The target was the bacterial protein Cro.

Target sequence: MLFFMKTETVLLSDLVAQEGQIKAADKIGCHQTAISAAIKKGREIYLEVRNGSVVSGFEVKPALNLPFHKNKKA

Starting antibody Fv (VH and VL, each numbered sequentially): VH: EVQLVESGGGLVQPGGSLRLSCAASGFTVSRWVMNWVRQAPGKGLEWVGQIRSIYRGGTTHYAESVKGRFTISRDDSKNSLYLQMNSLKTEDTAVYYCARTDPFDHSFKYWGQGTTVTVSS VL: DIVMTQTPLSLSVTPGQPASISCKSSQSLLYSNGVSDLNWVLQKPGQSPQRLIYEVSNRDSGVPDRFSGSGSGTDFTLKISRVEAEDVGVYYCMQNFDFFTFGQGTKLEIK

Structure prediction before any mutation:
């Protein structure tokens, strides 16, 4: 029960929208310029949060630089 | 800017049903843990239940006082959270708030303005 | 359920004077990361609740530094160093160790 409440997945762009780039970078443990670059490129990065700390992350991207189907919302 | 606006409150008889809505703007509701909290007239705050983000399967949890009678859901196309209230009791009379949980500290940073439910004969 | 007990339930304070509110939990809120899952919420007259302090002592954005929280485990305190007229309302402690439970609230008034 407790571990379900304390384990979360957060989209990087959502964290930046909530906290701003500086606080997001502090929570992740990276430089703000890395966050800015990732947001500017539209990278789809997910953060794994446990016990209030970022413990890992993963990124969704096209394989082999192949194009992928787009929603028209470019 | 994050905003939460509740609606759908009203007067209902005991045993009746009512559906509350919480319209969200400034964020995508399915990506966050969302809660309902209520406050009976002249009383304190009481957590009612939550729905977790889509990343955690959208599972729901309820306070014992409402379990089996209330159901939380969301509609991504309308970016809205819902509270379906069935088998209403006079004790369910309250202002109902929606609130968003923070994924790091797990408190409620954002609250709506509330909608009033009155359960009376 | 974790029971949260606040004292006093009502507090009348002369402007400029300090105020202190106690909150006790029926079990420890100390989490494995050393943080206690205790928060303070303020509801001003006619308004929705608003977050005041999270994780015992962290002030939310825009909260004046005259508000301070302290404590650990089961015993927690909210202090206002110099009460102002805008501080009137009901103060709730809330645990988020095991879902959510609120204290009964403490009504702060100016005399």
């Amino acid at each position: 029960m407790l571990f379900f409440m304390k384990t979360e997945t957060v989209l990087l762009s959502d964290l930046v929208a909530q906290e701003g780039q500086i606080k997001a970078a502090d929570k992740i443990g990276c430089h703000q310029t890395a966050i800015s670059a990732a947001i500017k490129k539209g990278r789809e990065i997910y953060l794994e949060v446990r016990n209030g700390s970022v413990v890992s992350g993963f990124e969704v991207k096209p394989a082999l630089n192949l194009p992928f189907h787009k929603n028209k919302k470019a | 800017e994050v905003q939460l606006v509740e609606s759908g409150g009203g007067l209902v008889q005991p045993g009746g049903s009512l559906r509350l809505s919480c319209a969200a703007s400034g964020f995508t509701v399915s990506r966050w843990v969302m809660n309902w909290v209520r406050q009976a007239p002249g009383k304190g705050l009481e957590w009612v239940g939550q729905i977790r983000s889509i990343y955690r399967g959208g599972t729901t949890h309820y306070a014992e006082s409402v379990k089996g009678r209330f159901t939380i859901s969301r509609d991504d196309s309308k970016n809205s959270l819902y509270l379906q209230m069935n088998s209403l009791k006079t004790e369910d009379t309250a202002v109902y708030y929606c609130a968003r949980t923070d994924p790091f500290d797990h408190s409620f940073k954002y609250w709506g303005q509330g909608t009033t439910v009155t359960v009376s004969s | 359920d974790i029971v949260m007990t606040q004292t006093p339930l009502s507090l009348s304070v002369t402007p400029g004077q300090p105020a202190s509110i106690s909150c006790k939990s029926s079990q420890s809120l100390l989490y494995s990361n050393g943080v206690s899952d205790l928060n303070w919420v303020l509801q001003k007259p006619g308004q929705s609740p608003q977050r005041l302090i999270y994780e015992v002592s962290n002030r939310d954005s825009g909260v004046p530094d005259r508000f301070s929280g302290s404590g650990s485990g089961t015993d927690f305190t909210l202090k206002i160093s110099r009460v102002e007229a805008e501080d009137v309302g009901v103060y709730y402690c809330m645990q988020n160790f095991d879902f959510f439970t609120f204290g009964q609230g403490t009504k702060l008034e100016i005399k």

None of these binders was made or assayed, and all structures and binding effects were computed.

## Mutant 1

Here VH arginine 31 to asparagine was examined together with VL phenylalanine 100 to tyrosine. Predicted binding was diminished relative to the starting design, which remained the reference (the best design so far). VH Arg31 had formed a salt bridge with Cro Asp14, and VL Phe100 had rested against Cro Met5. The mutant could not be placed reliably on the target. Either the lost charge or the added hydroxyl beside a nonpolar side chain may have been responsible.

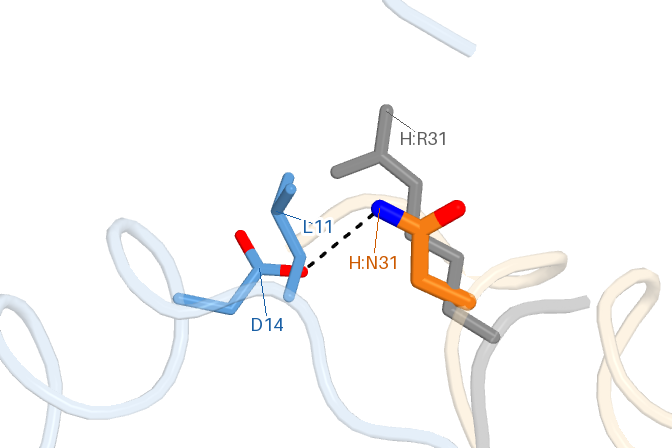
VH arginine 31 to asparagine near Cro Leu11 and Asp14, with the old side chain in gray, the new one in orange and target residues in blue. Dashes in these pictures mark polar contacts in a single prediction; the text goes by what most predictions agree on, which may be fewer bonds.

## Mutant 2

For VH tryptophan 32 to lysine with VL phenylalanine 100 to methionine, the direction of predicted binding was sharply downward. VH Trp32 had covered Asp14 and Gln18 on a Cro helix, while VL Phe100 had met Cro Met5. No dependable complex emerged. Both swaps replaced a rigid ring with a flexible chain, which plausibly cost more packing than a positive charge near Cro Asp14 could repay.

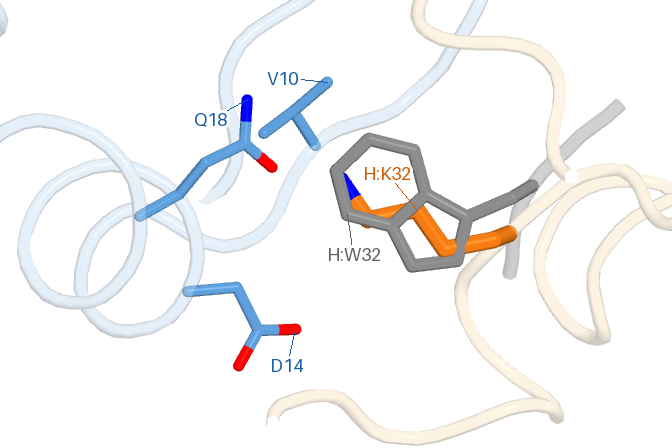
VH tryptophan 32 to lysine, with Cro Val10, Asp14 and Gln18.

## Mutant 3

When introduced into the reference, VH arginine 100 to threonine and VH phenylalanine 104 to glutamine greatly impaired predicted binding. VH Arg100 had hydrogen-bonded to Cro Gln18, and VH Phe104 had sat against Cro Leu15, Lys27, Val49 and Val54. The new binding geometry was uncertain. Threonine was probably too short to replace the arginine's bond, and glutamine's polar amide seemed poorly suited to a largely hydrophobic patch.

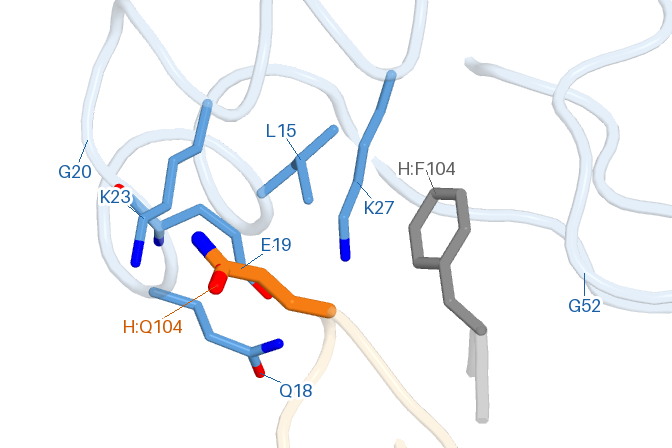
VH phenylalanine 104 to glutamine, overlaid on the reference pose near Cro Leu15, Gln18, Glu19 and Lys27.

## Mutant 4

According to the model, VH arginine 100 to threonine with VL serine 32 to aspartate likely diminished binding. The first swap removed the side chain bonded to Cro Gln18, and the second put a charge where serine had only grazed Cro Asn51. New contacts could not be assigned with confidence. The decline was smaller than in mutant 3, which shared the threonine, suggesting that replacing VH Phe104 had added to the loss there.

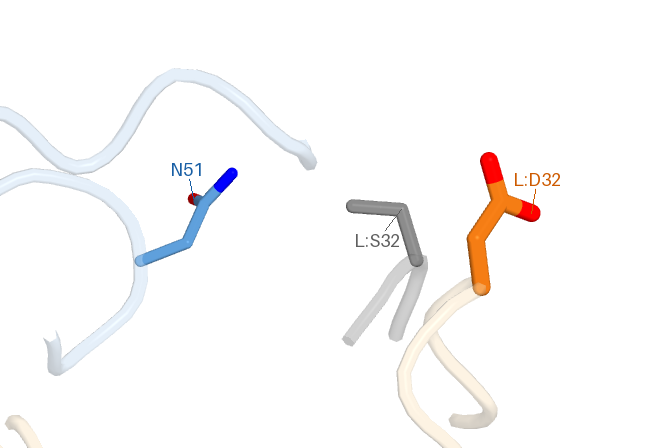
VL serine 32 to aspartate beside Cro Asn51.

## Mutant 5

Here VH phenylalanine 104 to glutamine was paired with VL tyrosine 31 to histidine. Computed binding was greatly diminished. VH Phe104 had occupied the patch around Cro Leu15 and Val49, while VL Tyr31 had lain against Cro Lys6 and Asn51, hydrogen-bonding to the latter. No reliable pose was found. Both glutamine mutants thus fared badly, consistent with a need for hydrophobic bulk at VH 104, although neither isolated that swap.

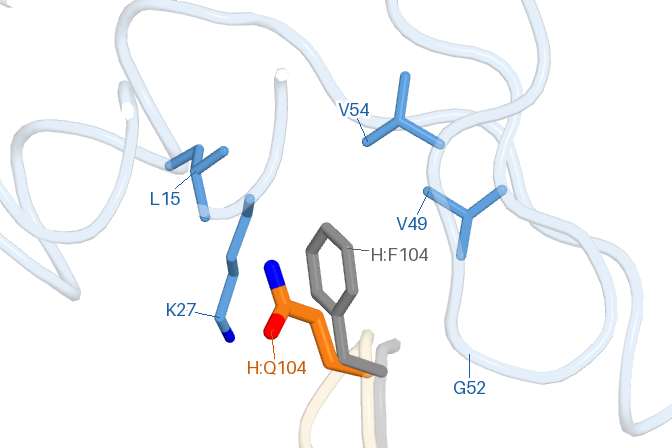
VH phenylalanine 104 to glutamine, overlaid on the reference pose among Cro Leu15, Lys27, Val49 and Val54.

## Mutant 6

With VH arginine 31 to histidine and VH valine 33 to serine, predicted binding moved upward, and this mutant became the reference. VH His31 replaced the salt bridge to Cro Asp14 with a hydrogen bond and close packing. VH Ser33, like the valine, only brushed Cro Glu8. Elsewhere, VH Arg56 lost its salt bridge to Cro Glu48, and VH Asp102 its hydrogen bond to Cro Gln18. A compact polar ring and a small hydroxyl side chain may have suited their acidic neighbours, but their contributions could not be separated.

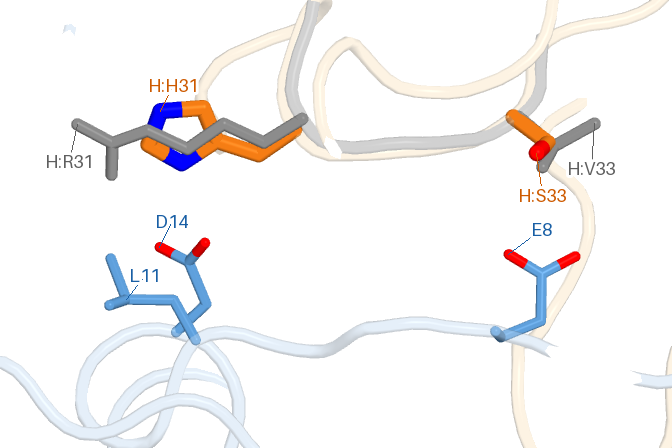
VH arginine 31 to histidine and VH valine 33 to serine, with Cro Glu8, Leu11 and Asp14.

## Mutant 7

Introduced together, VH arginine 56 to glutamate and VH histidine 106 to tryptophan improved predicted binding, and both were carried forward. VH Arg56 had leaned on Cro Thr7 and Glu8. The glutamate kept the Glu8 contact and hydrogen-bonded to the backbone and side chain of Cro Thr9. VH Trp106 retained the histidine's packing against Cro Lys6 and also reached Cro Glu8, adding packing and a hydrogen bond. Both swaps therefore appeared to engage the same target strand more fully.

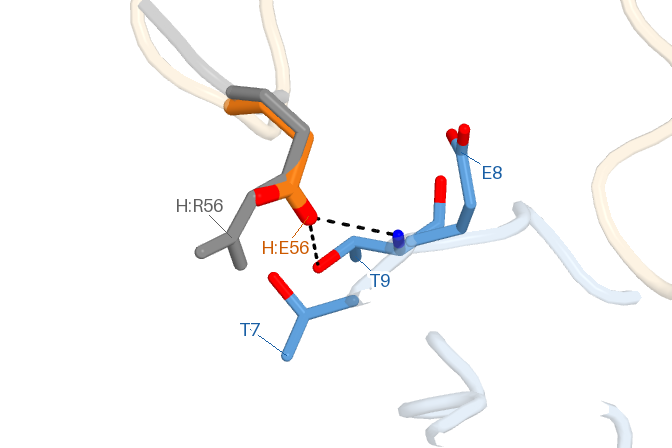
VH arginine 56 to glutamate alongside Cro Thr7, Glu8 and Thr9.

## Mutant 8

The model indicated that VH tyrosine 55 to proline with VL phenylalanine 97 to histidine likely had little effect on binding, and neither swap was kept. Proline met Cro Thr9 and Tyr46 as the tyrosine had, suggesting that a smaller ring could serve there. VL 97 stayed at the margin, skimming Cro Phe4, Lys6 and now Phe3. VH Glu56 gained contacts with Cro Thr7 and Thr9, while VH Trp32 lost its packing against Cro Gln18.

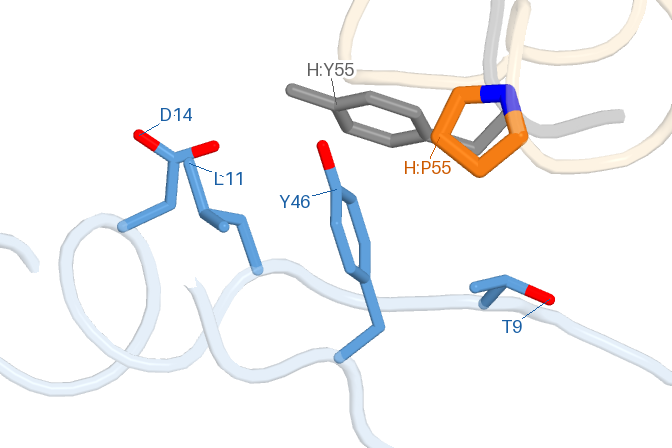
VH tyrosine 55 to proline, with Cro Thr9, Leu11, Asp14 and Tyr46.

## Mutant 9

Here VH tyrosine 55 to proline was examined with VH tryptophan 106 to tyrosine. Modelled binding was diminished. Proline again preserved the contacts with Cro Thr9 and Tyr46. VH Tyr106 still lay against Cro Lys6 and Glu8 but lacked the hydrogen bond to Glu8. Because proline had been tolerated in mutant 8, the swap at VH 106 was the likelier cause, perhaps through the combined loss of the indole's breadth and its bond.

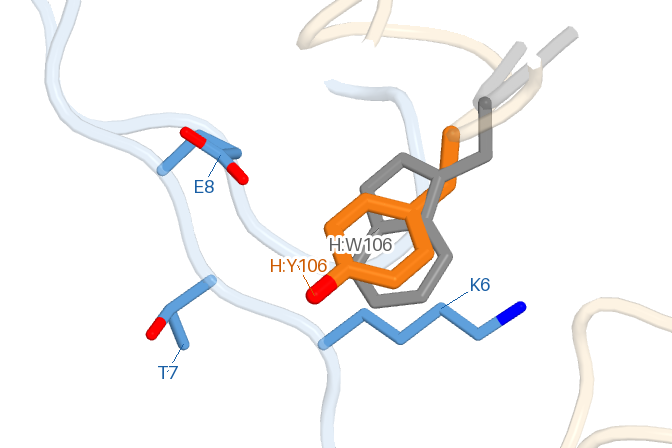
VH tryptophan 106 to tyrosine beside Cro Lys6, Thr7 and Glu8.

## Mutant 10

For VH tryptophan 32 to glutamine with VH aspartate 102 to serine, the computed change in binding was steeply downward. VH Asp102 had sat close to the like-charged Cro Glu19, so a neutral serine might have eased repulsion. Any such benefit was apparently outweighed, possibly by removal of the indole from Cro Asp14 and Gln18. The modelled complex was too uncertain to confirm this.

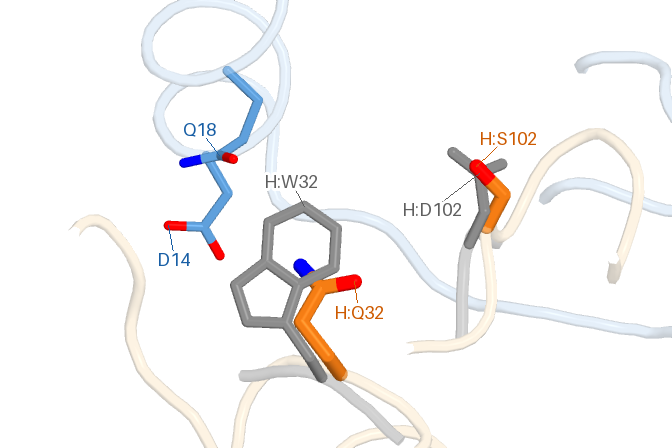
VH tryptophan 32 to glutamine and VH aspartate 102 to serine, with Cro Asp14 and Gln18.

## Mutant 11

When placed in the reference, VH serine 33 to tyrosine and VL phenylalanine 97 to methionine severely impaired predicted binding. The tyrosine pressed against Cro Glu8, which serine had scarcely reached. Meanwhile, VH Arg52 lost its salt bridge to that glutamate and its bond to the Cro Thr7 backbone, and VH Glu56 no longer packed against Cro Glu8. VL Met97 remained peripheral, near Cro Lys6. The bulky ring may have displaced more useful interactions.

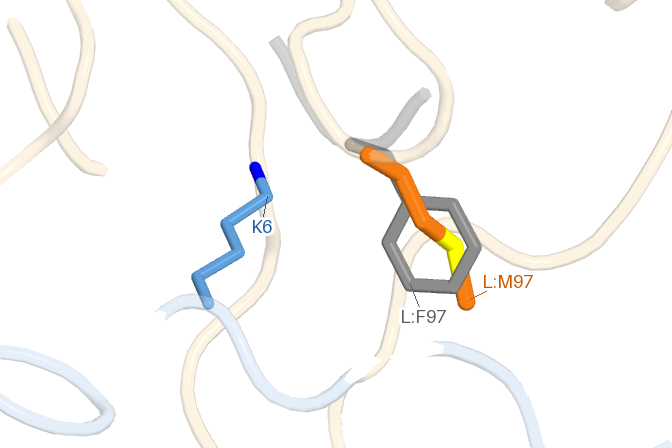
VL phenylalanine 97 to methionine near Cro Lys6.

## Mutant 12

By the model's account, VH tyrosine 55 to glycine with VH glutamate 56 to lysine likely left binding about the same, so the reference stood. Glycine gave up the packing against Cro Thr9 and Tyr46. Lysine traded the bonds to Cro Thr9 for a salt bridge with Cro Glu48 and lay along Cro Thr7 and Glu8. VH Trp106 lost its bond to Cro Glu8, but VH Ser53 gained one, and VH Arg52 bonded to the Cro Met5 backbone. Gains and losses plausibly cancelled.

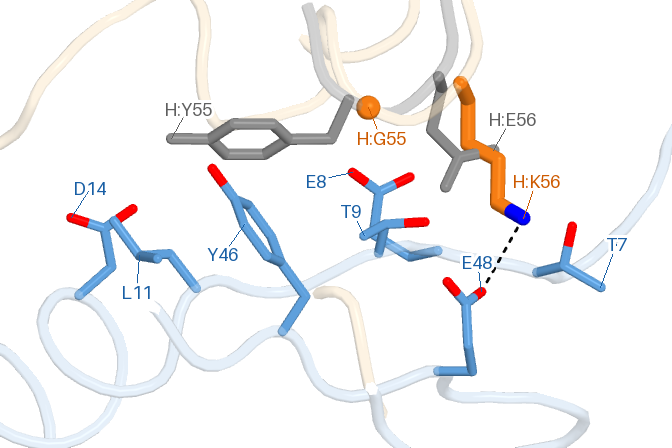
VH glutamate 56 to lysine and VH tyrosine 55 to glycine, with Cro Thr7, Glu8, Thr9, Tyr46 and Glu48.

## Mutant 13

Here VH phenylalanine 104 to aspartate was combined with VL aspartate 37 to glutamate. Predicted binding was much diminished. The phenylalanine had covered the patch around Cro Leu15, and VL Asp37 had formed a salt bridge with Cro Lys6. The mutant adopted no trustworthy pose. Burying a carboxylate among nonpolar residues was probably costly even with Cro Lys27 nearby, and the longer glutamate may also have disturbed the salt bridge.

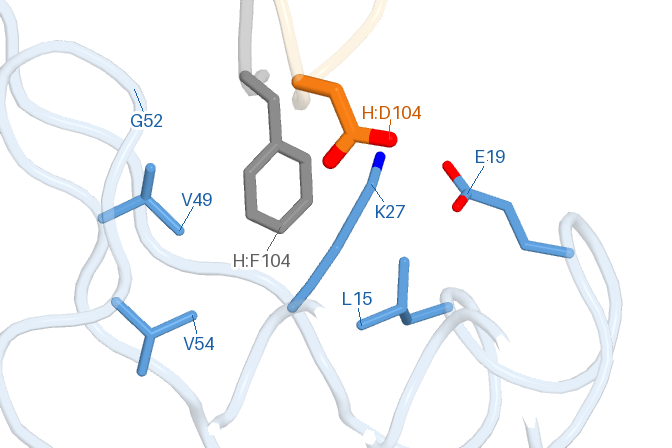
VH phenylalanine 104 to aspartate, overlaid on the reference pose among Cro Leu15, Glu19, Lys27, Val49 and Val54.

## Mutant 14

With VH phenylalanine 104 to alanine and VL asparagine 33 to histidine, expected binding fell sharply. Alanine left only a methyl group where the ring had met Cro Leu15, Lys27, Val49 and Val54, and histidine replaced a residue bonded to the Cro Asn51 backbone. The resulting contacts were uncertain. Nonpolar character without bulk may have been insufficient, although the VL swap could have shared responsibility.

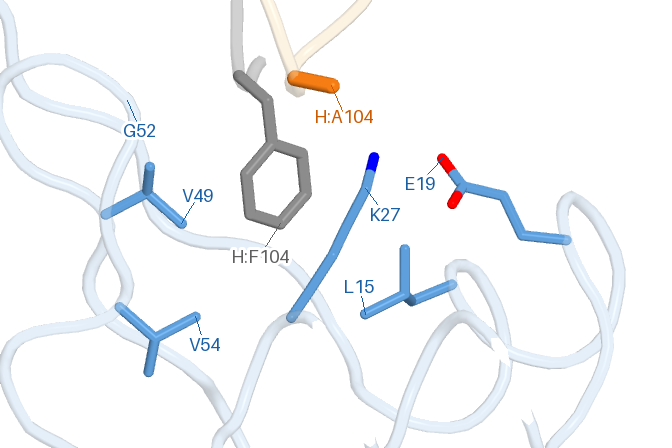
VH phenylalanine 104 to alanine, overlaid on the reference pose among Cro Leu15, Lys27, Val49 and Val54.

## Mutant 15

Once introduced, VL tyrosine 31 to aspartate and VL aspartate 98 to methionine improved predicted binding, giving a new reference. In the previous reference, VL Tyr31 had bonded to the Cro Phe4 backbone and rested against Cro Asn51, whereas the new aspartate only grazed Asn51. VL Met98 lightly touched Cro Phe4 from a position that had lacked any persistent contact. These contacts did not explain the improvement.

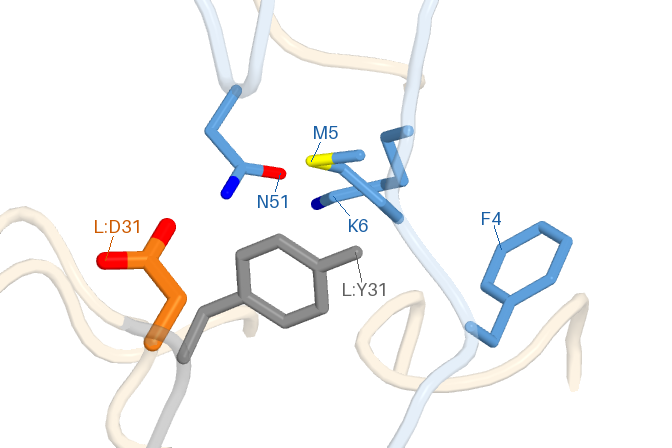
VL tyrosine 31 to aspartate, with Cro Phe4, Met5, Lys6 and Asn51.

## Mutant 16

According to the model, VH tryptophan 32 to methionine with VH phenylalanine 104 to leucine likely weakened binding greatly. Methionine hardly reached Cro Asp14 and lost the packing against Cro Gln18. Leucine kept Cro Leu15 and Lys27 and added Glu19, but no longer met Val49 or Val54. VL Asp31 gained packing against Cro Asn51. Since both replacements were hydrophobic, ring size and shape appeared to matter at one or both sites.

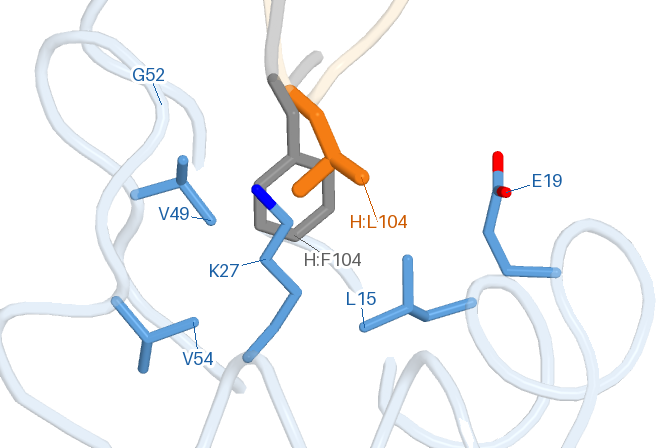
VH phenylalanine 104 to leucine among Cro Leu15, Glu19, Lys27, Val49 and Val54.

## Mutant 17

Here VH tryptophan 32 to tyrosine and VH arginine 52 to tyrosine were examined. Computed binding was strongly diminished. VH Tyr32 hydrogen-bonded to Cro Asp14 instead of packing against the helix, and VH His31 lost its hold on that aspartate. VH Tyr52 bonded to the Cro Met5 backbone but gave up the Cro Glu8 salt bridge and Thr7 backbone bond. New contacts, including a VH Ser33 backbone bond to Cro Glu8, apparently could not make up for the lost charge pairing and packing.

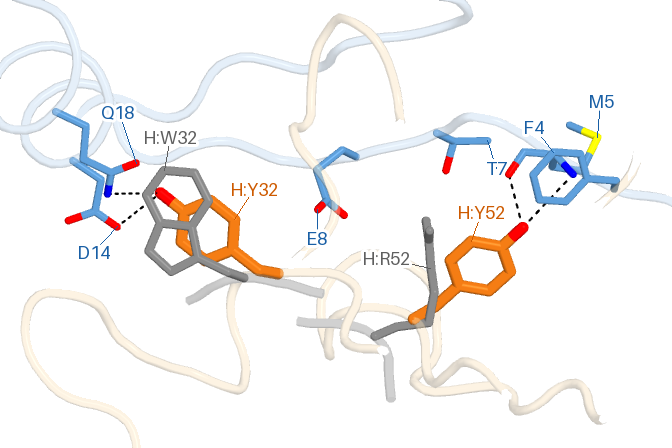
VH tryptophan 32 to tyrosine and VH arginine 52 to tyrosine, with Cro Met5, Thr7, Glu8, Asp14 and Gln18.

## Mutant 18

For VH histidine 31 to valine with VL serine 32 to glutamine, the direction of predicted binding was steeply downward. Valine, whose side chain cannot hydrogen-bond, made only glancing contact with Cro Asp14, where histidine had both bonded and packed. VL Gln32 preserved the serine's hydrogen bond to Cro Asn51 and added packing against Cro Phe3. The contacts pointed to VH 31, although the swap was not examined alone.

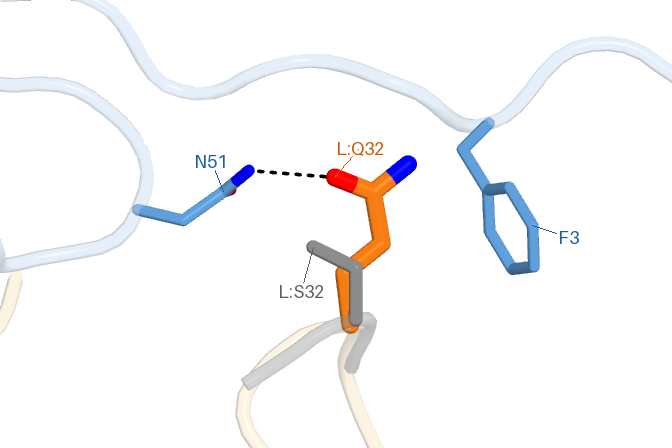
VL serine 32 to glutamine, with Cro Phe3 and Asn51.

## The resulting design and what the predictions favored

The best design overall was mutant 15: VH: EVQLVESGGGLVQPGGSLRLSCAASGFTVSHWSMNWVRQAPGKGLEWVGQIRSIYEGGTTHYAESVKGRFTISRDDSKNSLYLQMNSLKTEDTAVYYCARTDPFDWSFKYWGQGTTVTVSS VL: DIVMTQTPLSLSVTPGQPASISCKSSQSLLDSNGVSDLNWVLQKPGQSPQRLIYEVSNRDSGVPDRFSGSGSGTDFTLKISRVEAEDVGVYYCMQNFMFFTFGQGTKLEIK

It carried VH His31, Ser33, Glu56 and Trp106 together with VL Asp31 and Met98. It was predicted to bind far better than the starting design, and its interface was modelled with moderate confidence.

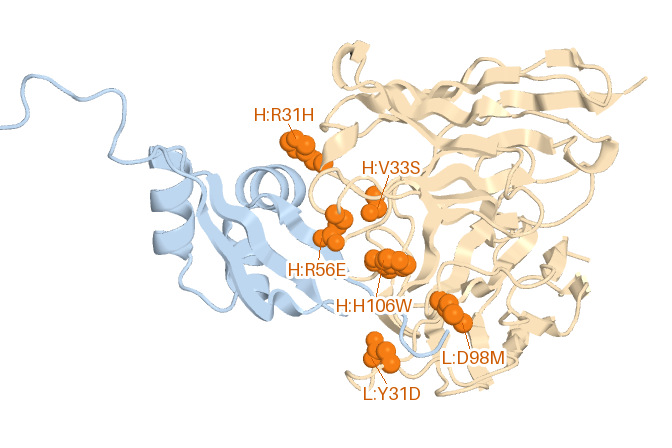
The whole final complex, with Cro in pale blue, the binder in pale orange and side chains that differ from the start as orange spheres.

Because all swaps came in pairs, preferences at single positions remained inferences. The predictions most consistently favored large aromatic residues at two sites: phenylalanine at VH 104, against Cro Leu15, Lys27, Val49 and Val54, and tryptophan at VH 32, over Cro Asp14 and Gln18. On the same helix, they favored a VH His31 that both packed and bonded to Cro Asp14, and a VH Arg100 long enough to reach Cro Gln18.

Around Cro Glu8, the favored arrangement combined a salt bridge from VH Arg52, a broad indole at VH 106 and a small residue at VH 33. VH 55 and 56 were more permissive, accepting proline at the former, or glycine and lysine together. In the best design, VL Asp37 paired with Cro Lys6, and the polar VL Ser32 and Asn33 bonded to Cro Asn51. VL Asp31 and Met98 were favored jointly, for no evident structural reason.

The predictions argued against smaller or more polar replacements for VH Trp32 and Phe104, bulk at VH 33, and giving up the polar contacts to Cro Asp14 or the salt bridge to Cro Glu8.